Antibody recognition of the regulator TtuA

TtuA is a helix-turn-helix transcriptional regulator from Hyphomicrobiales. The site examined here was mostly helical, with an adjoining strand and loops, and mixed exposed hydrophobic side chains with many charged ones.

Target sequence: MQFGIVFMELRQLSYFVAVAEELHFGRAAMRVNIAQPALSTQVQALEKGLGVQLLTRSTRKVELTRAGEVFYDRCVRMLGELDLSAEMARAAGGGCWFPRRTEPVRRIISIEN

Starting antibody Fv: VH: QVQLQESGPGLVAPSQSLSITCTVSGFSLTRFGVNWVRQPPGKGLEWLGMIWASGETSYNSALKSRLSISKDNSKSQVFLKMNSLHTDDTARYYCARSRMMNLAYWGQGTTVTVSS VL: DIVLTQSPASLSASVGETVTITCRASGNIDNMLAWYQQKQGKSPQLLVYYASRLADGVPSRFSGSGSGTQYSLKINSLQPDDFGSYYCQHVDDKSTFGGGTKLEIK

Modelled complex:
């Protein structure tokens, strides 16, 4: 049975890319500033939503599966397009439009599907 | 379309400081880190350090006291500074971006000569 | 810090031969090892990552293998274009290159 893509959060994609760039959950968690169990849970949720394993884990190492390498490349492109789109929107809006928030913009944003 | 380009001073006197700029395109410094690698003439590659997307840095232990890596995300620039130069610091300096931790994207490198 | 010892430092072989270059780590690196080719005057190019996976566009006559502290790059059926220098690299929160192997075609 084939369905459309299961709903995913952008932070899950960013977390997966961070793990792929570190191949170590602890280092990746430090870089994205969340607890390691939370990072692992979010990547597992991404895998469950996709219905494939993106990573293999052993007692000694983390590796990307072949599906993981394919998805990594797609995630890098998608996140790059999002970054570009945000920059273009800010330029079109004059670069000074900020909502009434005092918190810094998170490195990774969630987008409602 | 990932591109990296180094720009440096060419010639620097001993005991002075070296500053090299890596200008990147095709990716965001908020999502990917950048590594610095050098190669003295006729010799092998030496990893100098890196700056992660978070802004955290890591350095070659033997050189750590003389190195500083920083970046400006909005300008897509990464900076390498090395203090207290010696003639042994003469090398071609590269910046590189990882793909799954491996240095898949390299700049052309810039040659720095440390000489009186 | 991990030290990588590459051998041989220099290697000569004929077109069509098979060669093997080795990289020994001072401690277990859990397959976190890459191989690079560098031709004279050019930037390094990634050949193999994760000890055994070929980078995009790399001919299948290249292969990487090994585990723990012992790793190898094998080049089957050498071609004239394979001439150059080869480096192994270990990547963790810090990174280290091997000393290099210069491959010369007889």
């Amino acid at each position: 049975m084939q369905f459309g893509i299961v709903f995913m959060e952008l932070r899950q994609l960013s977390y997966f890319v961070a793990v792929a760039e570190e191949l170590h959950f602890g280092r990746a968690a430090m870089r994205v500033n969340i607890a390691q169990p939370a990072l692992s849970t979010q990547v597992q949720a991404l895998e469950k939503g996709l219905g494939v394993q993106l990573l293999t884990r052993s007692t000694r190492k983390v590796e990307l599966t072949r599906a993981g390498e394919v998805f990594y490349d797609r995630c890098v492109r998608m996140l790059g397009e999002l970054d570009l789109s945000a920059e273009m929107a800010r330029a079109a809006g004059g670069g000074c439009w900020f909502p009434r928030r005092t918190e810094p913009v998170r490195r990774i944003i969630s987008i409602e599907n | 379309q990932v591109q990296l380009q180094e720009s440096g001073p060419g010639l620097v006197a001993p005991s002075q400081s070296l500053s090299i700029t890596c200008t990147v395109s095709g990716f965001s410094l908020t999502r990917f880190g950048v590594n610095w690698v050098r190669q003295p003439p006729g010799k092998g590659l030496e990893w100098l350090g890196m700056i992660w997307a978070s802004g955290e840095t890591s350095y070659n232990s033997a050189l750590k006291s003389r190195l500083s890596i920083s970046k400006d995300n909005s300008k897509s620039q990464v900076f390498l500074k090395m203090n207290s130069l010696h003639t042994d610091d003469t090398a071609r300096y590269y910046c590189a971006r990882s793909r799954m931790m491996n240095l898949a994207y390299w700049g052309q490198g810039t040659t720095v000569t440390v000489s009186s | 810090d991990i030290v990588l010892t590459q051998s041989p430092a220099s290697l000569s072989a004929s077109v069509g031969e098979t060669v093997t270059i080795t990289c020994r780590a001072s401690g277990n690196i859990d397959n976190m090892l890459a191989w690079y080719q560098q031709k004279q005057g050019k930037s390094p190019q990634l050949l193999v990552y994760y000890a055994s996976r070929l980078a995009d566009g790399v001919p299948s006559r290249f292969s990487g293998s090994g585990s723990g502290t012992q790793y190898s790059l094998k080049i089957n059926s050498l071609q004239p274009d394979d001439f150059g220098s080869y480096y192994c690299q270990h990547v963790d929160d810090k990174s280290t290159f091997g000393g290099g192997t210069k491959l010369e075609i007889k």

Antibody residues are marked HC (heavy chain) or LC (light chain) and numbered sequentially along each chain; unmarked residues belong to TtuA. All structures and binding outcomes were computational estimates, and none was measured.

Initially, HC Arg31, HC Arg99 and LC Asp92 paired with Asp83, Asp73 and Arg27, respectively, while LC Arg53 engaged Glu63 and Glu69. Each mutant was built from and compared with the best design so far, the incumbent.

HC Glu56Phe/LC Asn28Gln had a strongly negative predicted effect and was discarded. The original side chains, in CDR-H2 and CDR-L1, only grazed Met30 and Arg60, respectively. The mutant could not be placed reliably on the target, and such marginal contacts did not explain why.

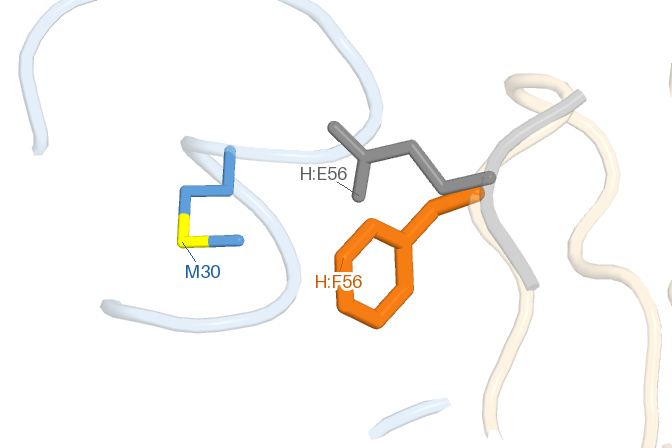
HC Glu56Phe near Met30, with the mutant laid onto the earlier pose; in close-ups the old side chain is gray, the new one orange and target residues blue. Throughout, dashed lines are the polar contacts of just the one model drawn; the text follows the consensus of the predictions, so the two can differ.

With HC Ser28Phe/Met101Arg, computed binding went up, making this the incumbent. In CDR-H1, a serine that scarcely reached Asp83 became a ring lying against Asp83, Leu84 and Glu87. In CDR-H3, arginine preserved methionine's packing on Glu21, Glu22 and Leu23. Added burial and a positive charge beside glutamates plausibly outweighed repulsion from nearby Arg27.

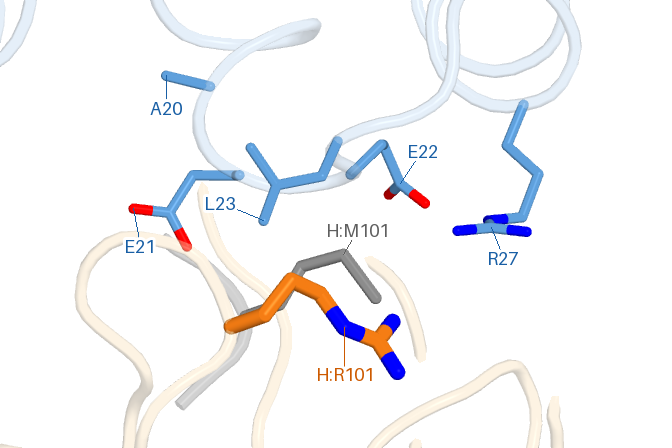
HC Met101Arg beside Glu21, Glu22, Leu23 and Arg27.

LC Tyr49Arg/Arg53Lys lowered computed binding and was dropped. The framework tyrosine had packed and hydrogen-bonded against Glu69, while the CDR-L2 arginine linked Glu63, Glu69 and the Leu64 backbone. Both replacements formed salt bridges only to Glu69. Positive charge alone apparently could not replace the tyrosine ring and the branched guanidinium group.

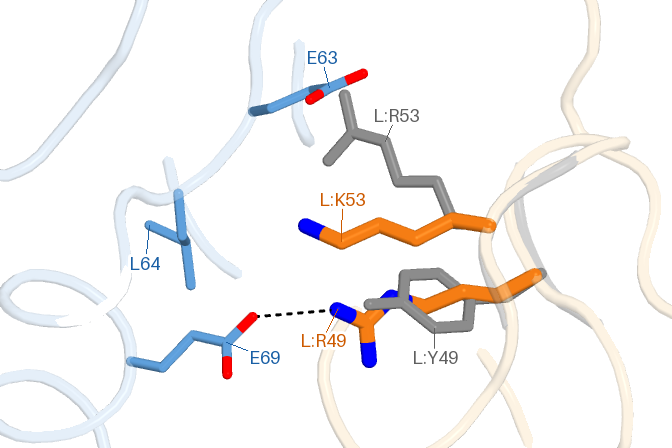
LC Tyr49Arg/Arg53Lys near Glu63, Leu64 and Glu69, with the old binder laid onto the new pose.

For HC Arg99Tyr/Met100Tyr/LC Tyr49His, the predicted effect was markedly negative, and no dependable complex emerged. HC Arg99 had paired with Asp73, HC Met100 had lain against Leu64, Glu69 and Tyr72, and LC Tyr49 had bonded to Glu69. Disturbing these neighboring contacts together may have unseated the antibody.

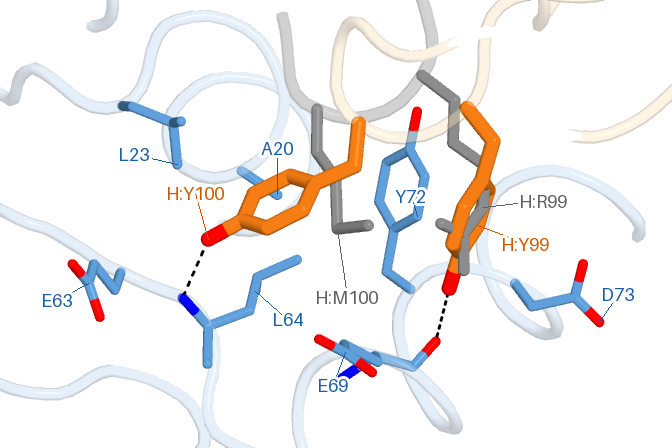
HC Arg99Tyr/Met100Tyr near Leu64, Glu69, Tyr72 and Asp73.

HC Phe32Val/Met100Phe/LC Asn28Phe raised computed binding and was carried forward. HC Val32 kept the contact with Val76 but released Glu21. HC Phe100 occupied methionine's place against Leu64, Glu69 and Tyr72, a largely nonpolar surface suited to a ring, and its backbone hydrogen bond moved from Glu21 to Tyr72. HC Phe28 settled onto Gly80 and Glu81, and HC Thr30 bonded to Asp83. LC Phe28 made no lasting contact, suggesting that the HC mutations mattered more.

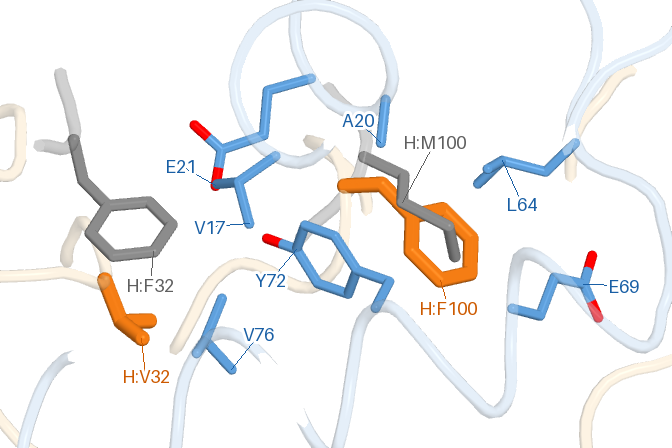
HC Phe32Val/Met100Phe among Glu21, Leu64, Glu69, Tyr72 and Val76.

Computed binding went down with HC Arg101Lys/LC Arg53Ser, and the incumbent stood. The antibody shifted, and the lysine paired with Glu22 where arginine had rested on Glu21. The short serine, however, made none of LC Arg53's bonds to Glu63, Glu69 and Leu64, which was probably the greater cost.

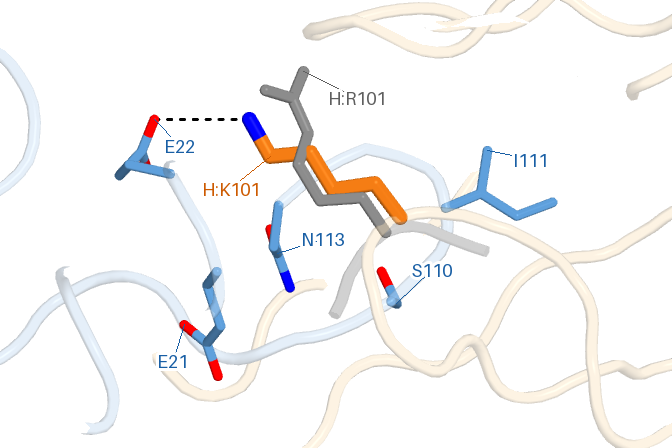
HC Arg101Lys with Glu21, Glu22, Ser110, Ile111 and Asn113.

The predicted effect of HC Phe28Tyr/Phe100Val/LC Asp56Thr was sharply negative. In an altered pose, HC Tyr28 retained the ring's packing, reached Arg77 and hydrogen-bonded to Glu81. But HC Val100 held only Tyr72, giving up Leu64 and Glu69, and LC Thr56 lost aspartate's salt bridge to Arg66. An underfilled center and a missing ion pair likely outweighed the peripheral gains.

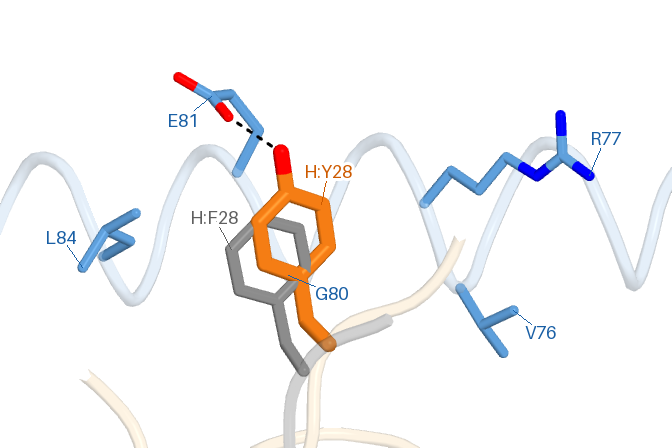
HC Phe28Tyr beside Arg77, Gly80, Glu81 and Leu84.

HC Phe28Asp/Thr30Tyr/LC Asp56Tyr reduced computed binding and was not kept. HC Asp28 left the surface of Gly80, Glu81 and Leu84 to pair with Arg107. The tyrosines kept neither HC Thr30's bond to Asp83 nor LC Asp56's to Arg66. As the antibody moved, HC Arg31 exchanged Asp83 for Glu21, suggesting that CDR-H1 had lost its anchorage.

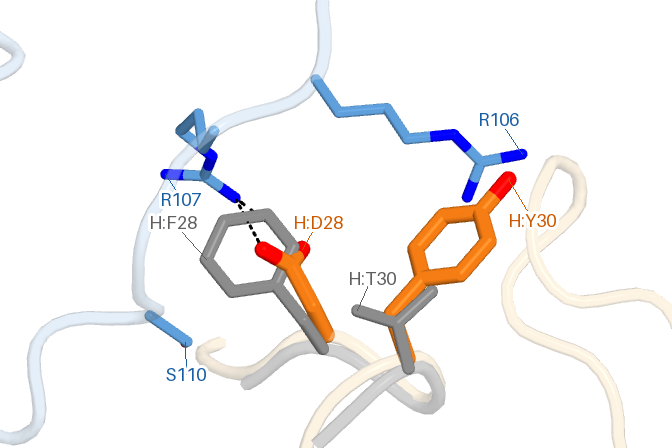
HC Phe28Asp/Thr30Tyr near Arg106, Arg107 and Ser110, with the old binder laid onto the new pose.

For LC Tyr50Arg/Arg53Tyr, the predicted effect was negative. LC Arg50 took over the bonds to Glu63, Glu69 and the Leu64 backbone, but LC Tyr53 merely brushed Glu63. Since the polar network survived, the loss may have come from removing LC Tyr50's packing on Leu23.

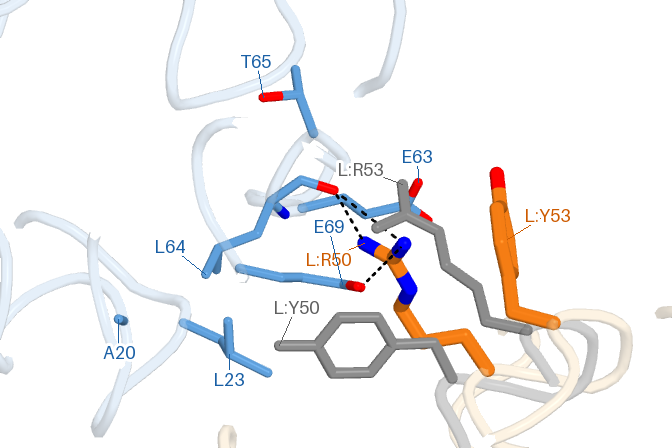
LC Tyr50Arg/Arg53Tyr around Leu23, Glu63, Leu64 and Glu69.

HC Val32Phe/Phe100Gly/Arg101Met sent computed binding steeply down and yielded no credible pose. The replaced residues had touched Val76, the Leu64 and Tyr72 surface, and Glu21, respectively. Phenylalanine and methionine were compatible with the starting complex, so glycine, which removed the central ring and probably loosened CDR-H3, was the likeliest reason the pose was lost.

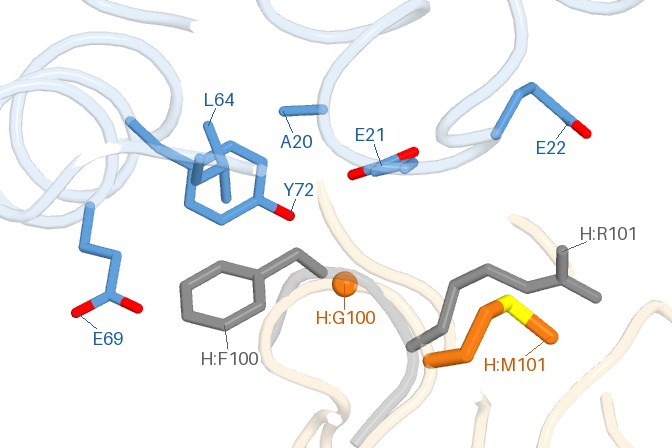
HC Phe100Gly/Arg101Met near Glu21, Glu22, Leu64 and Tyr72, with the mutant laid onto the earlier pose.

HC Gly33Ser/Trp52Val had a positive predicted effect and became the incumbent. Where glycine had made no stable contact, serine bonded to Glu21 through both backbone and side chain. Valine packed on the target's Arg31, which tryptophan had only skimmed. HC Glu56 now paired with that arginine, and HC Arg101 with Glu22, so removing bulk may have allowed a closer approach.

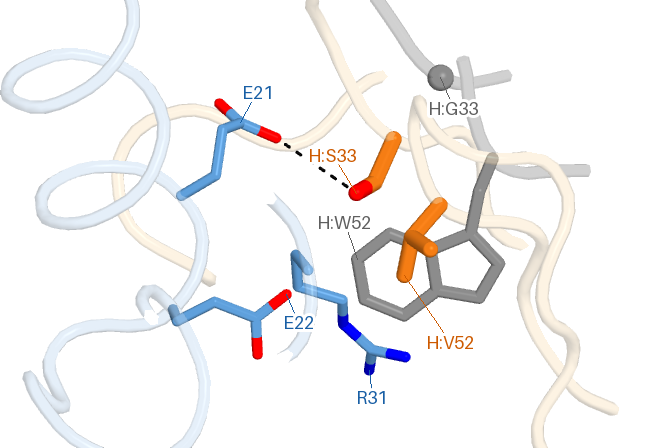
HC Gly33Ser/Trp52Val beside the target's Glu21, Glu22 and Arg31.

With HC Val32Ala/Glu56Tyr, computed binding fell. Alanine no longer reached Val76, and tyrosine lost glutamate's packing and salt bridge with the target's Arg31. The complex rearranged, breaking the bonds from HC Ser33 to Glu21 and HC Arg31 to Ser14. Either original side chain may have helped hold these loops in register.

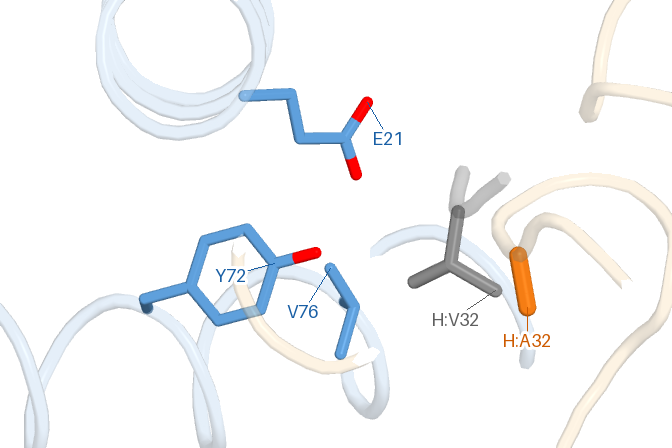
HC Val32Ala near Glu21, Tyr72 and Val76.

LC Arg53Tyr/Asp92Asn gave a negative predicted effect, leaving the incumbent in place. Tyrosine packed on Leu23, Lys61 and Glu63 instead of making arginine's polar bonds, while neutral asparagine in CDR-L3 lost the salt bridge to Arg27. The antibody shifted and HC Val32 left Val76. Packing seemed a poor substitute for charge at this acidic patch.

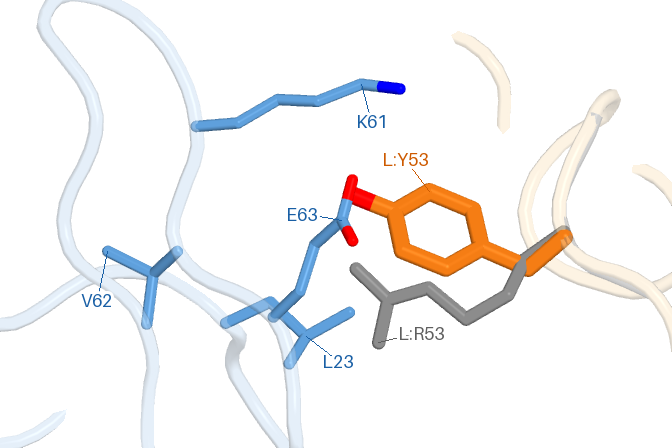
LC Arg53Tyr near Leu23, Lys61 and Glu63, with the old binder laid onto the new pose.

HC Val32Phe/Arg101Met/LC Phe28Asn, which restored starting residues, drove computed binding far down. HC Phe32 again pressed on Glu21 as well as Val76. HC Met101 packed on Glu22 and Leu23 but lacked arginine's bonds to Glu22 and the Glu21 backbone. HC Phe28 slipped off Gly80 and Glu81. LC position 28 only grazed Arg60 either way, pointing to the HC mutations.

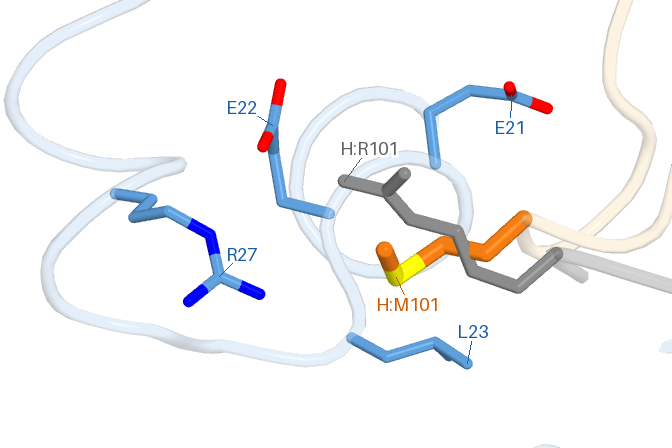
HC Arg101Met beside Glu21, Glu22, Leu23 and Arg27.

Computed binding went up with LC Phe28Asn/Asp92Leu/Ser95Gly, which was adopted. LC Leu92 traded the Arg27 salt bridge for hydrophobic packing on Leu23, which HC Phe100 and LC Tyr50 released. LC position 28 stayed marginal and LC position 95 remained out of contact, but LC Asp30 gained a salt bridge to Arg60. The light chain may have seated better, although no mutation could be credited alone.

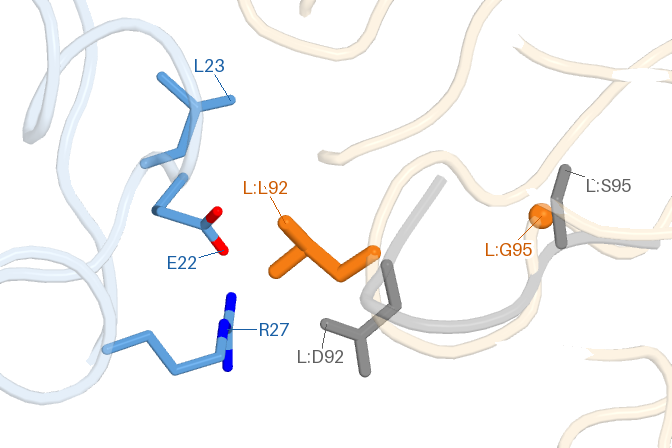
LC Asp92Leu/Ser95Gly near Glu22, Leu23 and Arg27.

This mutant was the best overall, with a confidently modelled interface and predicted binding far above the start. It carried HC Ser28Phe/Phe32Val/Gly33Ser/Trp52Val/Met100Phe/Met101Arg and LC Asp92Leu/Ser95Gly.

Final antibody Fv: VH: QVQLQESGPGLVAPSQSLSITCTVSGFFLTRVSVNWVRQPPGKGLEWLGMIVASGETSYNSALKSRLSISKDNSKSQVFLKMNSLHTDDTARYYCARSRFRNLAYWGQGTTVTVSS VL: DIVLTQSPASLSASVGETVTITCRASGNIDNMLAWYQQKQGKSPQLLVYYASRLADGVPSRFSGSGSGTQYSLKINSLQPDDFGSYYCQHVLDKGTFGGGTKLEIK

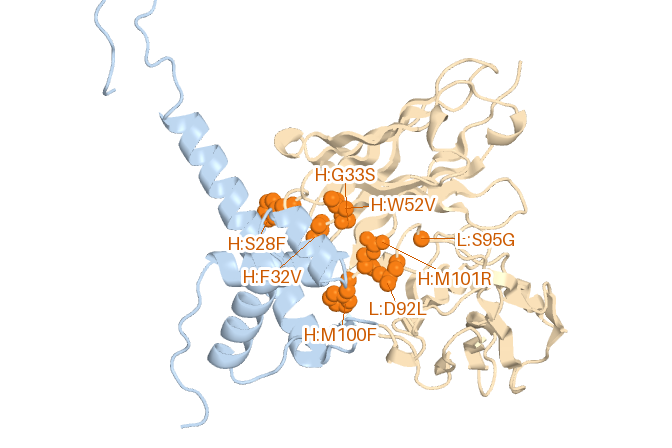
The final complex, with TtuA pale blue, the antibody pale orange and side chains that differ from the start as orange spheres.

The predictions favored fitted hydrophobic side chains surrounded by complementary charges. The preferred contacts were phenylalanine at HC 100 against Leu64 and Tyr72, another at HC 28 against Gly80 and Leu84, valines at HC 32 and HC 52 against Val76 and the target's Arg31, and leucine at LC 92 against Leu23.

The acidic residues were best met by arginines: HC 31 for Asp83, HC 99 for Asp73, HC 101 for Glu22, and LC 53 for Glu63 and Glu69. HC Thr30, HC Ser33 and LC Tyr49 supplied hydrogen bonds, while HC Glu56, LC Asp30 and LC Asp56 answered the target's arginines.

Because mutations always came in groups, individual preferences remained inferences. The predictions argued against small residues at HC 100, replacing LC Arg53, aromatics at HC 56, and reverting HC Val32 and HC Arg101. A new salt bridge generally did not compensate for disrupting established contacts.